Scientist: The target is the Halobacterial output domain-containing protein from Halorubrum.

Target sequence: MKEANQNISNHVAKETPEVRATYDWDSTPPSTGVVEVVSSATGREPLALPQLYGAIDSDALDTLFRSSTVETSLTFAFADCEVTVTGDGEVVAKLDSDLDSGR

Starting binder: SEEEERVERYLSLLRELGEDERERRLAERAARRLEESIGSDPEERVRKAEAFFKRIVALRLARRAPGPVRVTLPEPDEEDEEYLAAIERLLQ

The predicted pose of the binder on its target:
């Protein structure tokens, strides 16, 4: 007896609510890092994600961190995740709870 | 100097922001204040330029995002706090 939705939950090996990675903002734009980390957190391929521009001004995001210090951080919502980007190169995605969907 | 080149880069970035009239006016005021500080301590000018730029970019990010945005910035020096407070009054 199987239900595809329950097996989909087990299919996503990254069931932890938080995924993080470290990048070199001189080599990788923050917008690219965000897509990669959220892809990992949600288990969806990048092409299956919403466009980042719909959630945040991606050009301004990349610009904010180009000359940034380690003390700068930005947190925003994208693709059912809370995403944090830091000036020292870290991107953290926390998968949002479905419980908040009860508006 | 290296510091002066950094200030000039922030001035250029500020001038490129301004997609709406309010944001453009704030960026122009920030640029003008930085130009008026020529001759001051170069490292202080860089810190001011960075603080002004990041504050205005953060406001833009928050306004254009459909959801909540939180930006953490270094605490400004006392002089910069007064200027940023004046900028915030213009946003009201």
């Amino acid at each position: 007896m199987k239900e595809a939705n329950q097996n989909i939950s087990n299919h996503v090996a990254k069931e932890t609510p938080e995924v993080r990675a470290t990048y070199d903002w001189d080599s990788t734009p923050p917008s690219t890092g965000v897509v990669e980390v959220v892809s990992s957190a949600t288990g969806r391929e990048p092409l299956a994600l919403p466009q980042l521009y719909g959630a945040i001004d991606s050009d301004a995001l990349d610009t904010l961190f180009r000359s940034s210090t380690v003390e700068t951080s930005l947190t925003f919502a994208f693709a059912d995740c809370e995403v944090t980007v830091t000036g020292d190169g870290e991107v953290v995605a926390k998968l949002d709870s479905d419980l908040d969907s009860g508006r | 100097s290296e510091e002066e080149e950094r200030v000039e880069r922030y001035l250029s970035l500020l001038r490129e922001l301004g997609e709406d009239e309010r944001e453009r006016r704030l960026a122009e005021r920030a640029a003008r204040r930085l130009e008026e500080s020529i001759g001051s301590d170069p490292e202080e000018r860089v810190r001011k330029a960075e603080a002004f730029f990041k504050r205005i970019v953060a406001l833009r990010l928050a306004r254009r995002a459909p959801g909540p945005v939180r930006v953490t910035l270094p605490e400004p020096d006392e002089e910069d706090e007064e200027y940023l407070a004046a900028i915030e009054r213009l946003l009201q």

Colleague: All structures and binding outcomes here are computed predictions, not measurements.

Scientist: How does changing the binder's Leu13 to Pro and Glu50 to Leu look for binding?

Colleague: Unremarkable, with predicted binding about unchanged, so the starting design remains the parent, the one we build on. In helix 1, position 13 loses a faint contact with target Thr63. In helix 3, Glu50 only grazes the target's Ser67 to Thr69 loop, and leucine still brushes Ser67, so there may be little to lose.

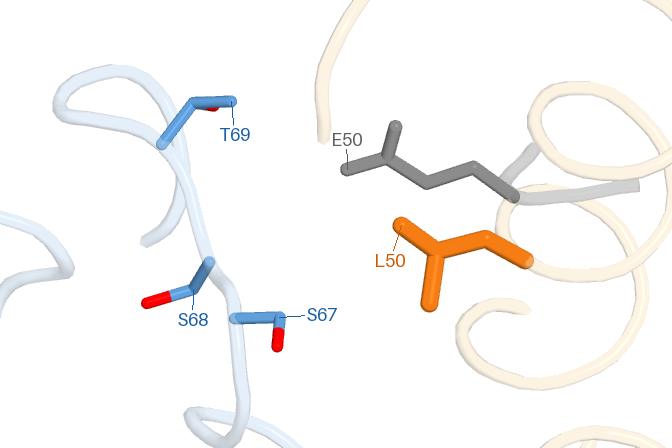
Binder Glu50 to Leu beside target Ser67, Ser68 and Thr69, with the old side chain gray, the new one orange and target residues blue. Only one of the repeated predictions is pictured each time, with dashes for its possible hydrogen bonds; the text counts only contacts that most of the models share.

Scientist: A design with Glu19 to Thr and Lys54 to Gln binds about as well as the parent. True or false?

Colleague: True in the prediction, and the parent stays. Loop position 19 has no stable target contact either way. In helix 3, Gln54 gives up lysine's hydrogen bonds to target Ser68 and Thr72 but still rests against Leu64, which may suffice here.

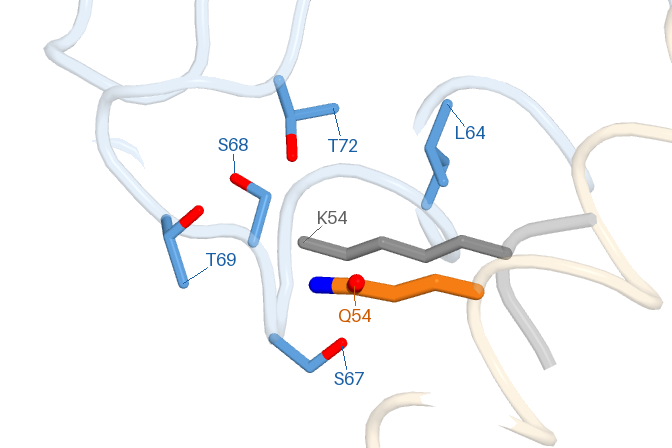
Binder Lys54 to Gln, with target Leu64, Ser67, Ser68, Thr69 and Thr72.

Scientist: Would Phe53 to Lys with Arg70 to Gln hurt binding?

Colleague: No, the predictions show no real effect, and neither is kept. Position 53 in helix 3 lets go of target Thr63, and the binder's salt bridges to target Asp57 disappear, so the contacts don't fully explain the tolerance. On the binder's strand, Gln70 retains the backbone hydrogen bond to target Thr75, which needs no particular side chain.

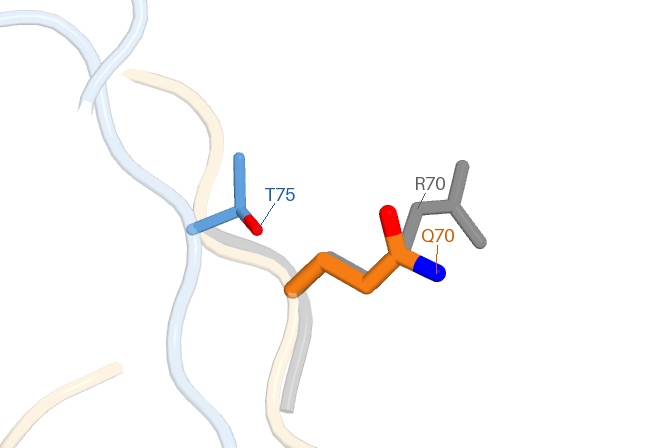
Binder Arg70 to Gln beside target Thr75.

Scientist: How do Gly18 to Pro and Pro68 to Gly look?

Colleague: Promising: predicted binding improves, and this becomes the parent. Both sit in loops, with 18 making no steady target contact and 68 only skimming the strand around target Thr75. However, binder Val69 now packs against target Leu74, and binder Arg64 against target Asp57, although binder Arg60 loses its salt bridge there. Glycine may let its loop settle, or proline may stiffen the other; their effects can't be separated.

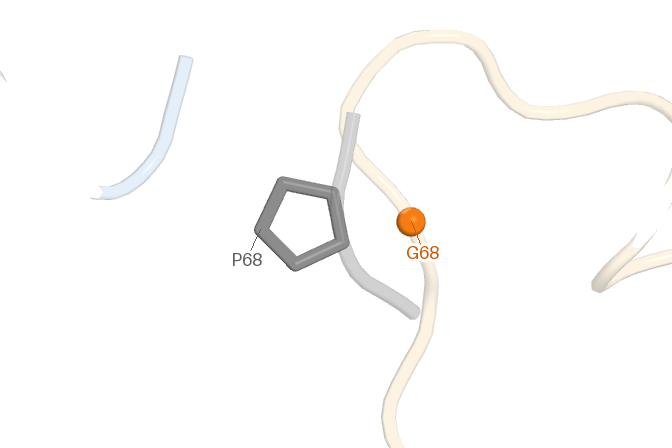
Binder Pro68 to Gly, with no target residue near enough to draw.

Scientist: Glu50 to Asp leaves binding about equal. True or false?

Colleague: Probably false; it is predicted to bind worse, with some doubt, so Glu50 stays. In this parent, glutamate hydrogen-bonds to the target's Thr69 side chain and the backbone of Thr69 and Val70. Aspartate bonds to target Ser67 instead. It has the same charge but is a carbon shorter, which suggests that reach matters once this loop is engaged.

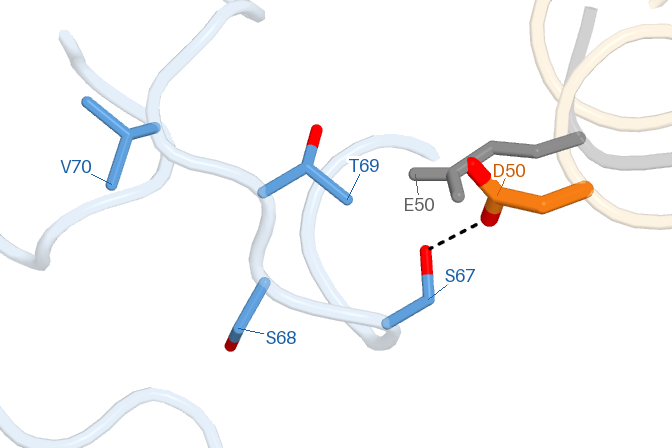
Binder Glu50 to Asp, with target Ser67, Ser68, Thr69 and Val70.

Scientist: Would Phe53 to Tyr hurt how the binder sticks?

Colleague: Yes, it's predicted to hurt, so it is dropped. Either ring lies against target Thr63, but binder Lys54 loses its hydrogen bond to target Thr72, and binder Arg64 its packing against target Asp57. Accommodating the added hydroxyl may nudge helix 3.

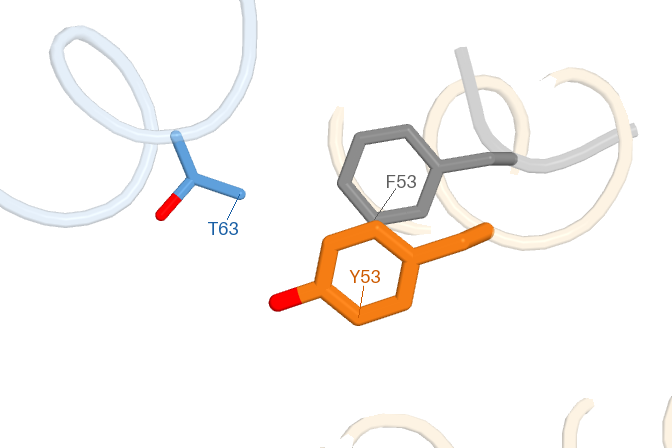
Binder Phe53 to Tyr beside target Thr63.

Scientist: What is the outlook for Leu17 to Phe?

Colleague: Good: modelled binding improves, and Phe17 joins the parent. Leucine at this helix 1 position makes no lasting target contact, whereas phenylalanine reaches target Thr63. The larger ring plausibly covers threonine surface that leucine leaves exposed.

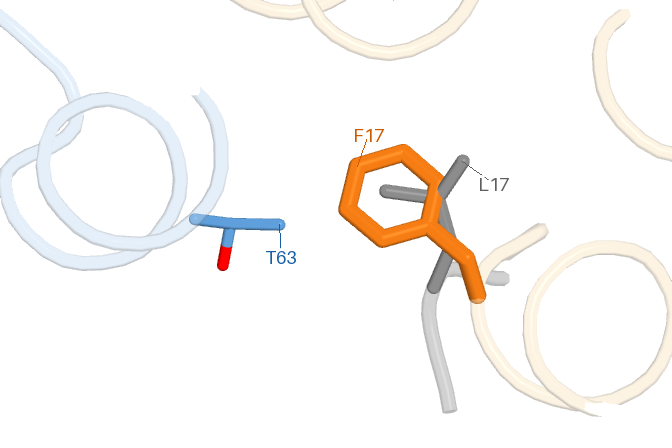
Binder Leu17 to Phe beside target Thr63.

Scientist: Suppose I claim that Ile56 to Leu with Val71 to Ile binds like the parent.

Colleague: False; it is predicted to bind worse, and the parent stands. Binder position 56, in helix 3, stays off the target. On the strand, Ile71 gains packing against target Leu74, but binder Arg6 and Glu50 lose contacts with target Thr69 and Val70, respectively. A local gain may come at the expense of the fit elsewhere, though either change could be responsible.

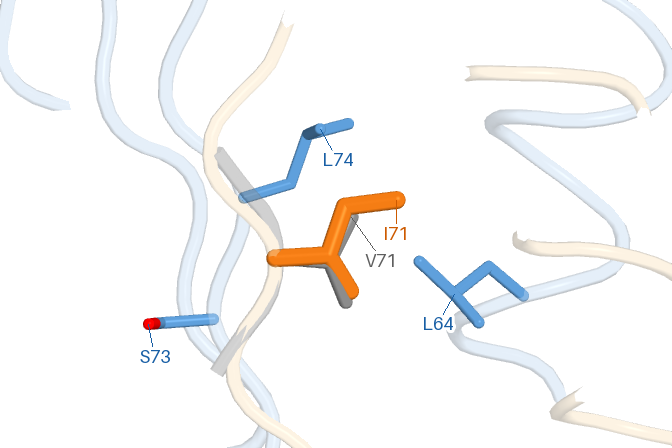
Binder Val71 to Ile, with target Leu64, Ser73 and Leu74.

Scientist: Would Phe52 to Tyr and Arg70 to Lys weaken binding?

Colleague: No, they are actually predicted to help, and both are carried forward. Position 52 in helix 3 has no steady target contact before or after. Lys70 keeps the backbone bond to target Thr75 without arginine's packing. Binder Leu61 gains contact with target Asp57, while other contacts fade, including binder Phe17's with target Thr63. These shifts don't readily explain the improvement.

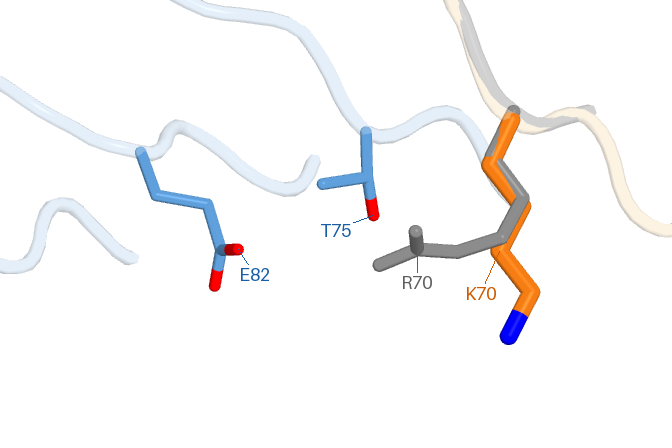
Binder Arg70 to Lys, with target Thr75 and Glu82.

Scientist: How does Val57 to Ala look, together with Lys70 to Arg?

Colleague: Very poor; predicted binding deteriorates sharply, and neither is kept. Val57 in helix 3 nestles against Ala60, Thr63 and Leu64 on the target's helix, while alanine scarcely reaches Leu64. Arg70 preserves the backbone bond. Lost hydrophobic packing is a likely cause, but restoring arginine also undoes part of the previous design.

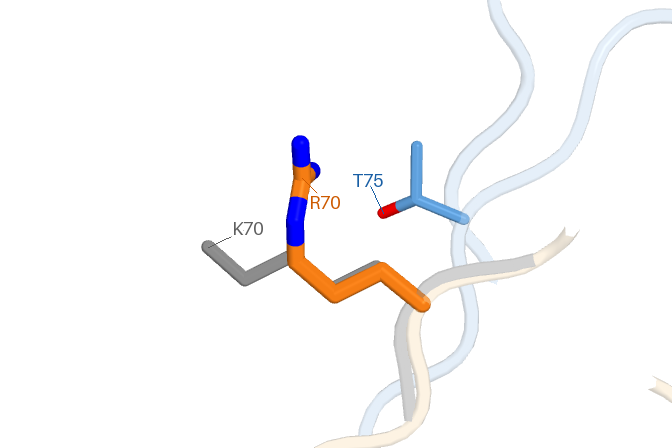
Binder Lys70 to Arg beside target Thr75.

Scientist: True or false: Ala51 to Thr with Leu61 to Thr matches the parent?

Colleague: False; computed binding is far worse, so the parent stays. Both are in helix 3, where position 51 merely brushes target Val70 either way. Binder Leu61 fits among the target's Ile56, Asp57, Ala60, Leu61, Leu64 and Leu74, and threonine keeps only Ile56. It is probably too small and polar for this largely hydrophobic patch.

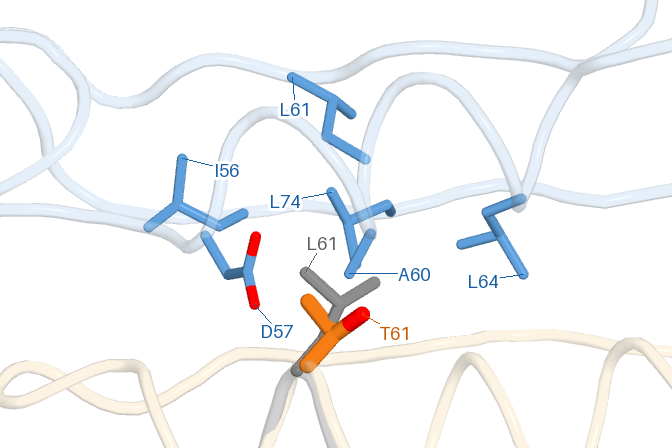
Binder Leu61 to Thr, with target Ile56, Asp57, Ala60, Leu61, Leu64 and Leu74.

Scientist: Would binding suffer from Lys70 to Ala and Pro74 to Ala?

Colleague: Yes, it's expected to, and both are set aside. Ala70 still bonds to the backbone of target Thr75. Just past the strand, Ala74 trades proline's contact with target Val70 for packing and a backbone bond with Glu71. Meanwhile, binder Tyr10 and Lys54 lose hydrogen bonds to target Ser67 and Thr72. Proline's rigidity may help hold this region in place.

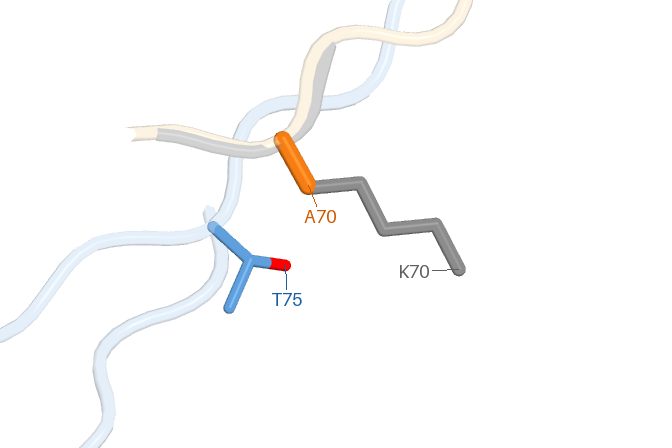
Binder Lys70 to Ala beside target Thr75.

Scientist: How does Val69 to Tyr fare?

Colleague: Badly; predicted binding falls steeply, so valine stays. Both residues touch target Leu74 from the loop before the binder's strand. With tyrosine, binder Phe17 and Arg60 gain contacts, but Arg6, Arg47 and Glu50 lose interactions with target Thr69. The bulky ring may tilt the binder away from that target loop.

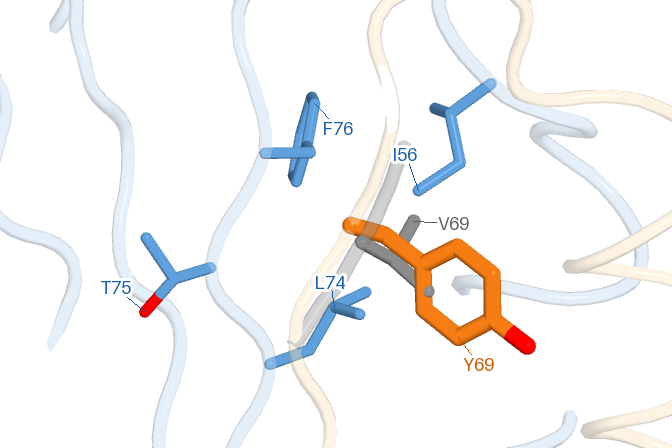
Binder Val69 to Tyr, with target Ile56, Leu74, Thr75 and Phe76.

Scientist: Tyr10 to Leu plus Arg60 to Leu makes little difference to binding. Is that true?

Colleague: No, the design is predicted to bind far worse and is dropped. Tyr10 in helix 1 hydrogen-bonds to target Ser67, which a leucine side chain cannot do. Arg60 in helix 3 only grazes target Asp57, and leucine loses even that, while binder Glu19 comes near the same aspartate. Both the missing bond and repulsion between the acids could contribute.

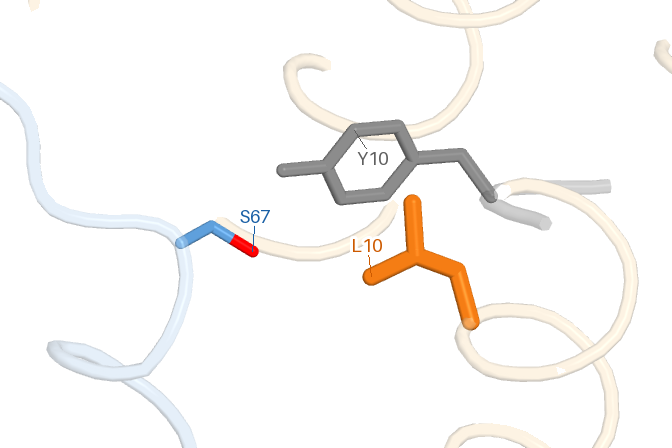
Binder Tyr10 to Leu beside target Ser67.

Scientist: Would Arg64 to Tyr and Gly68 to Ser hurt?

Colleague: Yes, the predicted loss is large, and the parent stands. At the end of helix 3, Tyr64 still leans on target Asp57 but lacks the positive charge for arginine's salt bridge. Ser68, like glycine, only skims target Thr75 to Ala77. An earlier design tolerates losing that bridge, so tyrosine's bulk or reduced loop flexibility may matter too.

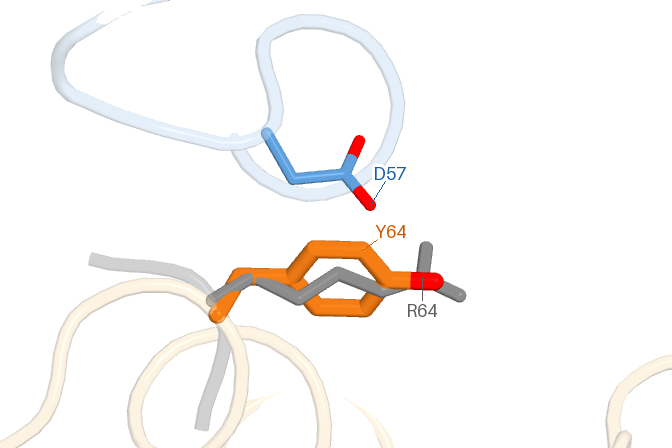
Binder Arg64 to Tyr beside target Asp57.

Scientist: How does binding look with Phe53 to Ser and Ala65 to Asp?

Colleague: Much weaker in the prediction, so neither is adopted. Ser53 loses the ring's contact with target Thr63, and loop residue 65 its light touch on target Ala55. Binder contacts with target Ser67 and Thr69 also go. Since lysine at 53 is tolerated in the starting design, the missing ring may not be the whole explanation; a new acid in the region of target Asp57 could also be unfavorable.

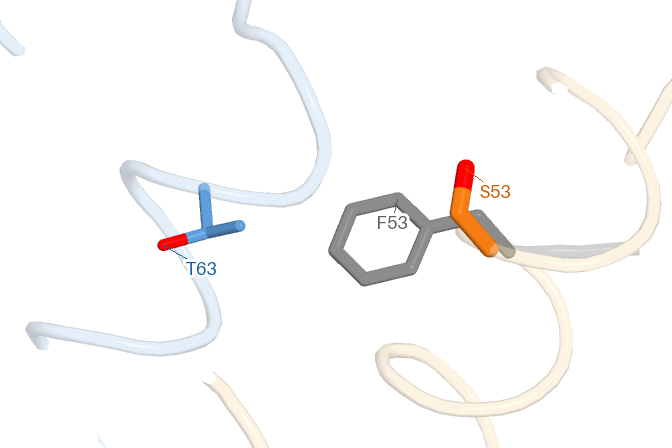
Binder Phe53 to Ser beside target Thr63.

Scientist: Leu61 to Pro with Ala65 to Lys binds on a par with the parent. True or false?

Colleague: False; predicted binding is far worse, and it is discarded. The binder can't be placed reliably on the target, so its new contacts are unknown. Proline removes leucine's hydrophobic reach and lacks the backbone hydrogen that helices use, so it may disrupt helix 3 as well. The part played by Lys65 is unclear.

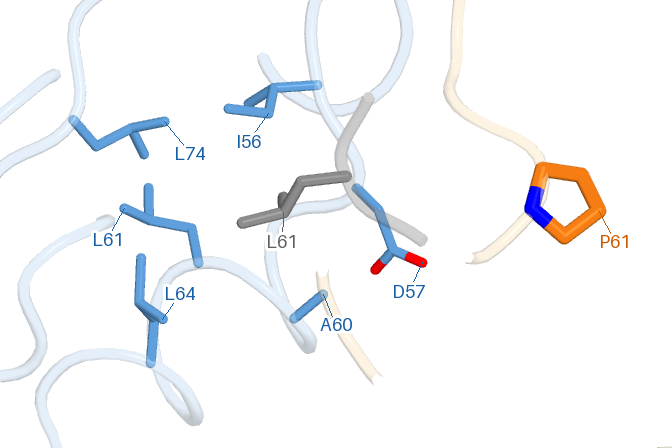
Binder Leu61 to Pro, laid onto the parent's pose, with target Ile56, Asp57, Ala60, Leu61, Leu64 and Leu74.

Scientist: Would Val71 to Ser loosen the binder's hold?

Colleague: Yes, greatly, according to the prediction, so Val71 remains. Both residues make only glancing contact with target Ser73 and Leu74, which doesn't explain the drop. Yet binder Tyr10, Arg47 and Glu50 lose contacts along the target's Ser67 to Val70 loop. Valine is hydrophobic and favors strands, so it may support the binder's own shape.

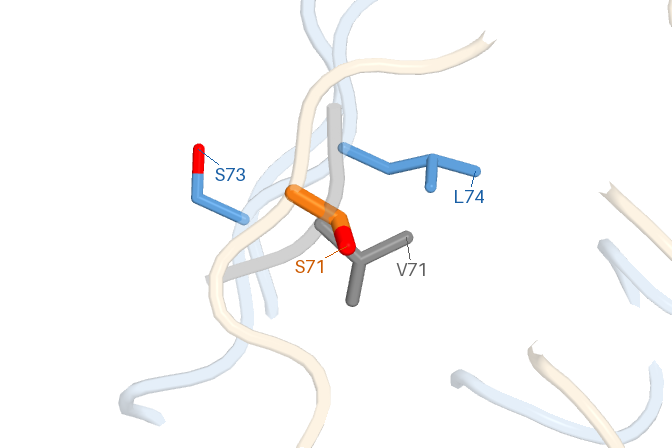
Binder Val71 to Ser, with target Ser73 and Leu74.

Scientist: How do Glu50 to His and Ala51 to Thr look?

Colleague: Poor; modelled binding deteriorates, and the parent is retained. Histidine replaces glutamate's hydrogen bonds to target Thr69 and Val70 with a bond to the backbone of Ser67, while Thr51 loses alanine's slight touch on Val70. This resembles the aspartate design, again suggesting that glutamate suits this loop, though Thr51 may contribute.

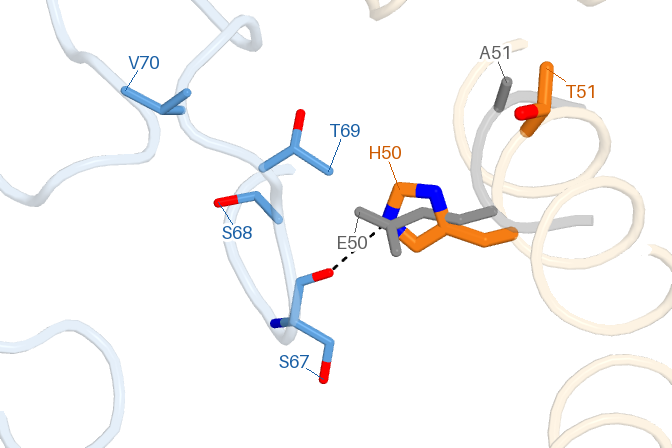
Binder Glu50 to His and Ala51 to Thr, with target Ser67, Ser68, Thr69 and Val70.

Scientist: Which design comes out best overall?

Colleague: The one carrying Leu17 to Phe, Gly18 to Pro, Phe52 to Tyr, Pro68 to Gly and Arg70 to Lys. It is predicted to bind far better than the start, with a confidently modelled interface.

Final binder: SEEEERVERYLSLLREFPEDERERRLAERAARRLEESIGSDPEERVRKAEAYFKRIVALRLARRAPGGVKVTLPEPDEEDEEYLAAIERLLQ

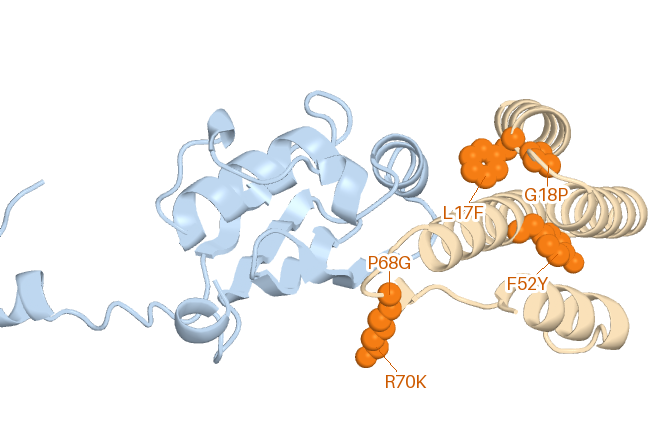
The whole final complex, with the target pale blue, the binder pale orange and side chains that differ from the start as orange spheres.

Scientist: So what does this target want from a binder?

Colleague: The predictions favor a hydrophobic center on helix 3, with binder Val57 and Leu61 filling the patch around target Ala60 and Leu64, and Phe53, rather than tyrosine, against target Thr63. Polar groups flank it. On one side, the binder's positive Arg64 meets target Asp57. On the other, binder Glu50, Lys54, Arg6 and Tyr10 offer long hydrogen-bonding side chains to the region around the target's Ser67 to Val70 loop, where many designs with weaker predicted binding lose contact.

They also favor backbone pairing of binder positions 70 and 72 with target Thr75 and Ser73, alongside compact valines at binder positions 69 and 71. Phenylalanine is preferred to leucine at 17, though its target contact doesn't persist. They argue against a bulky ring at 69, serine at 71 and probably a shorter acid at 50. Shrinking 57 or 61, putting proline at 61 and removing the flanking polar groups also look best avoided, though that evidence comes from paired changes.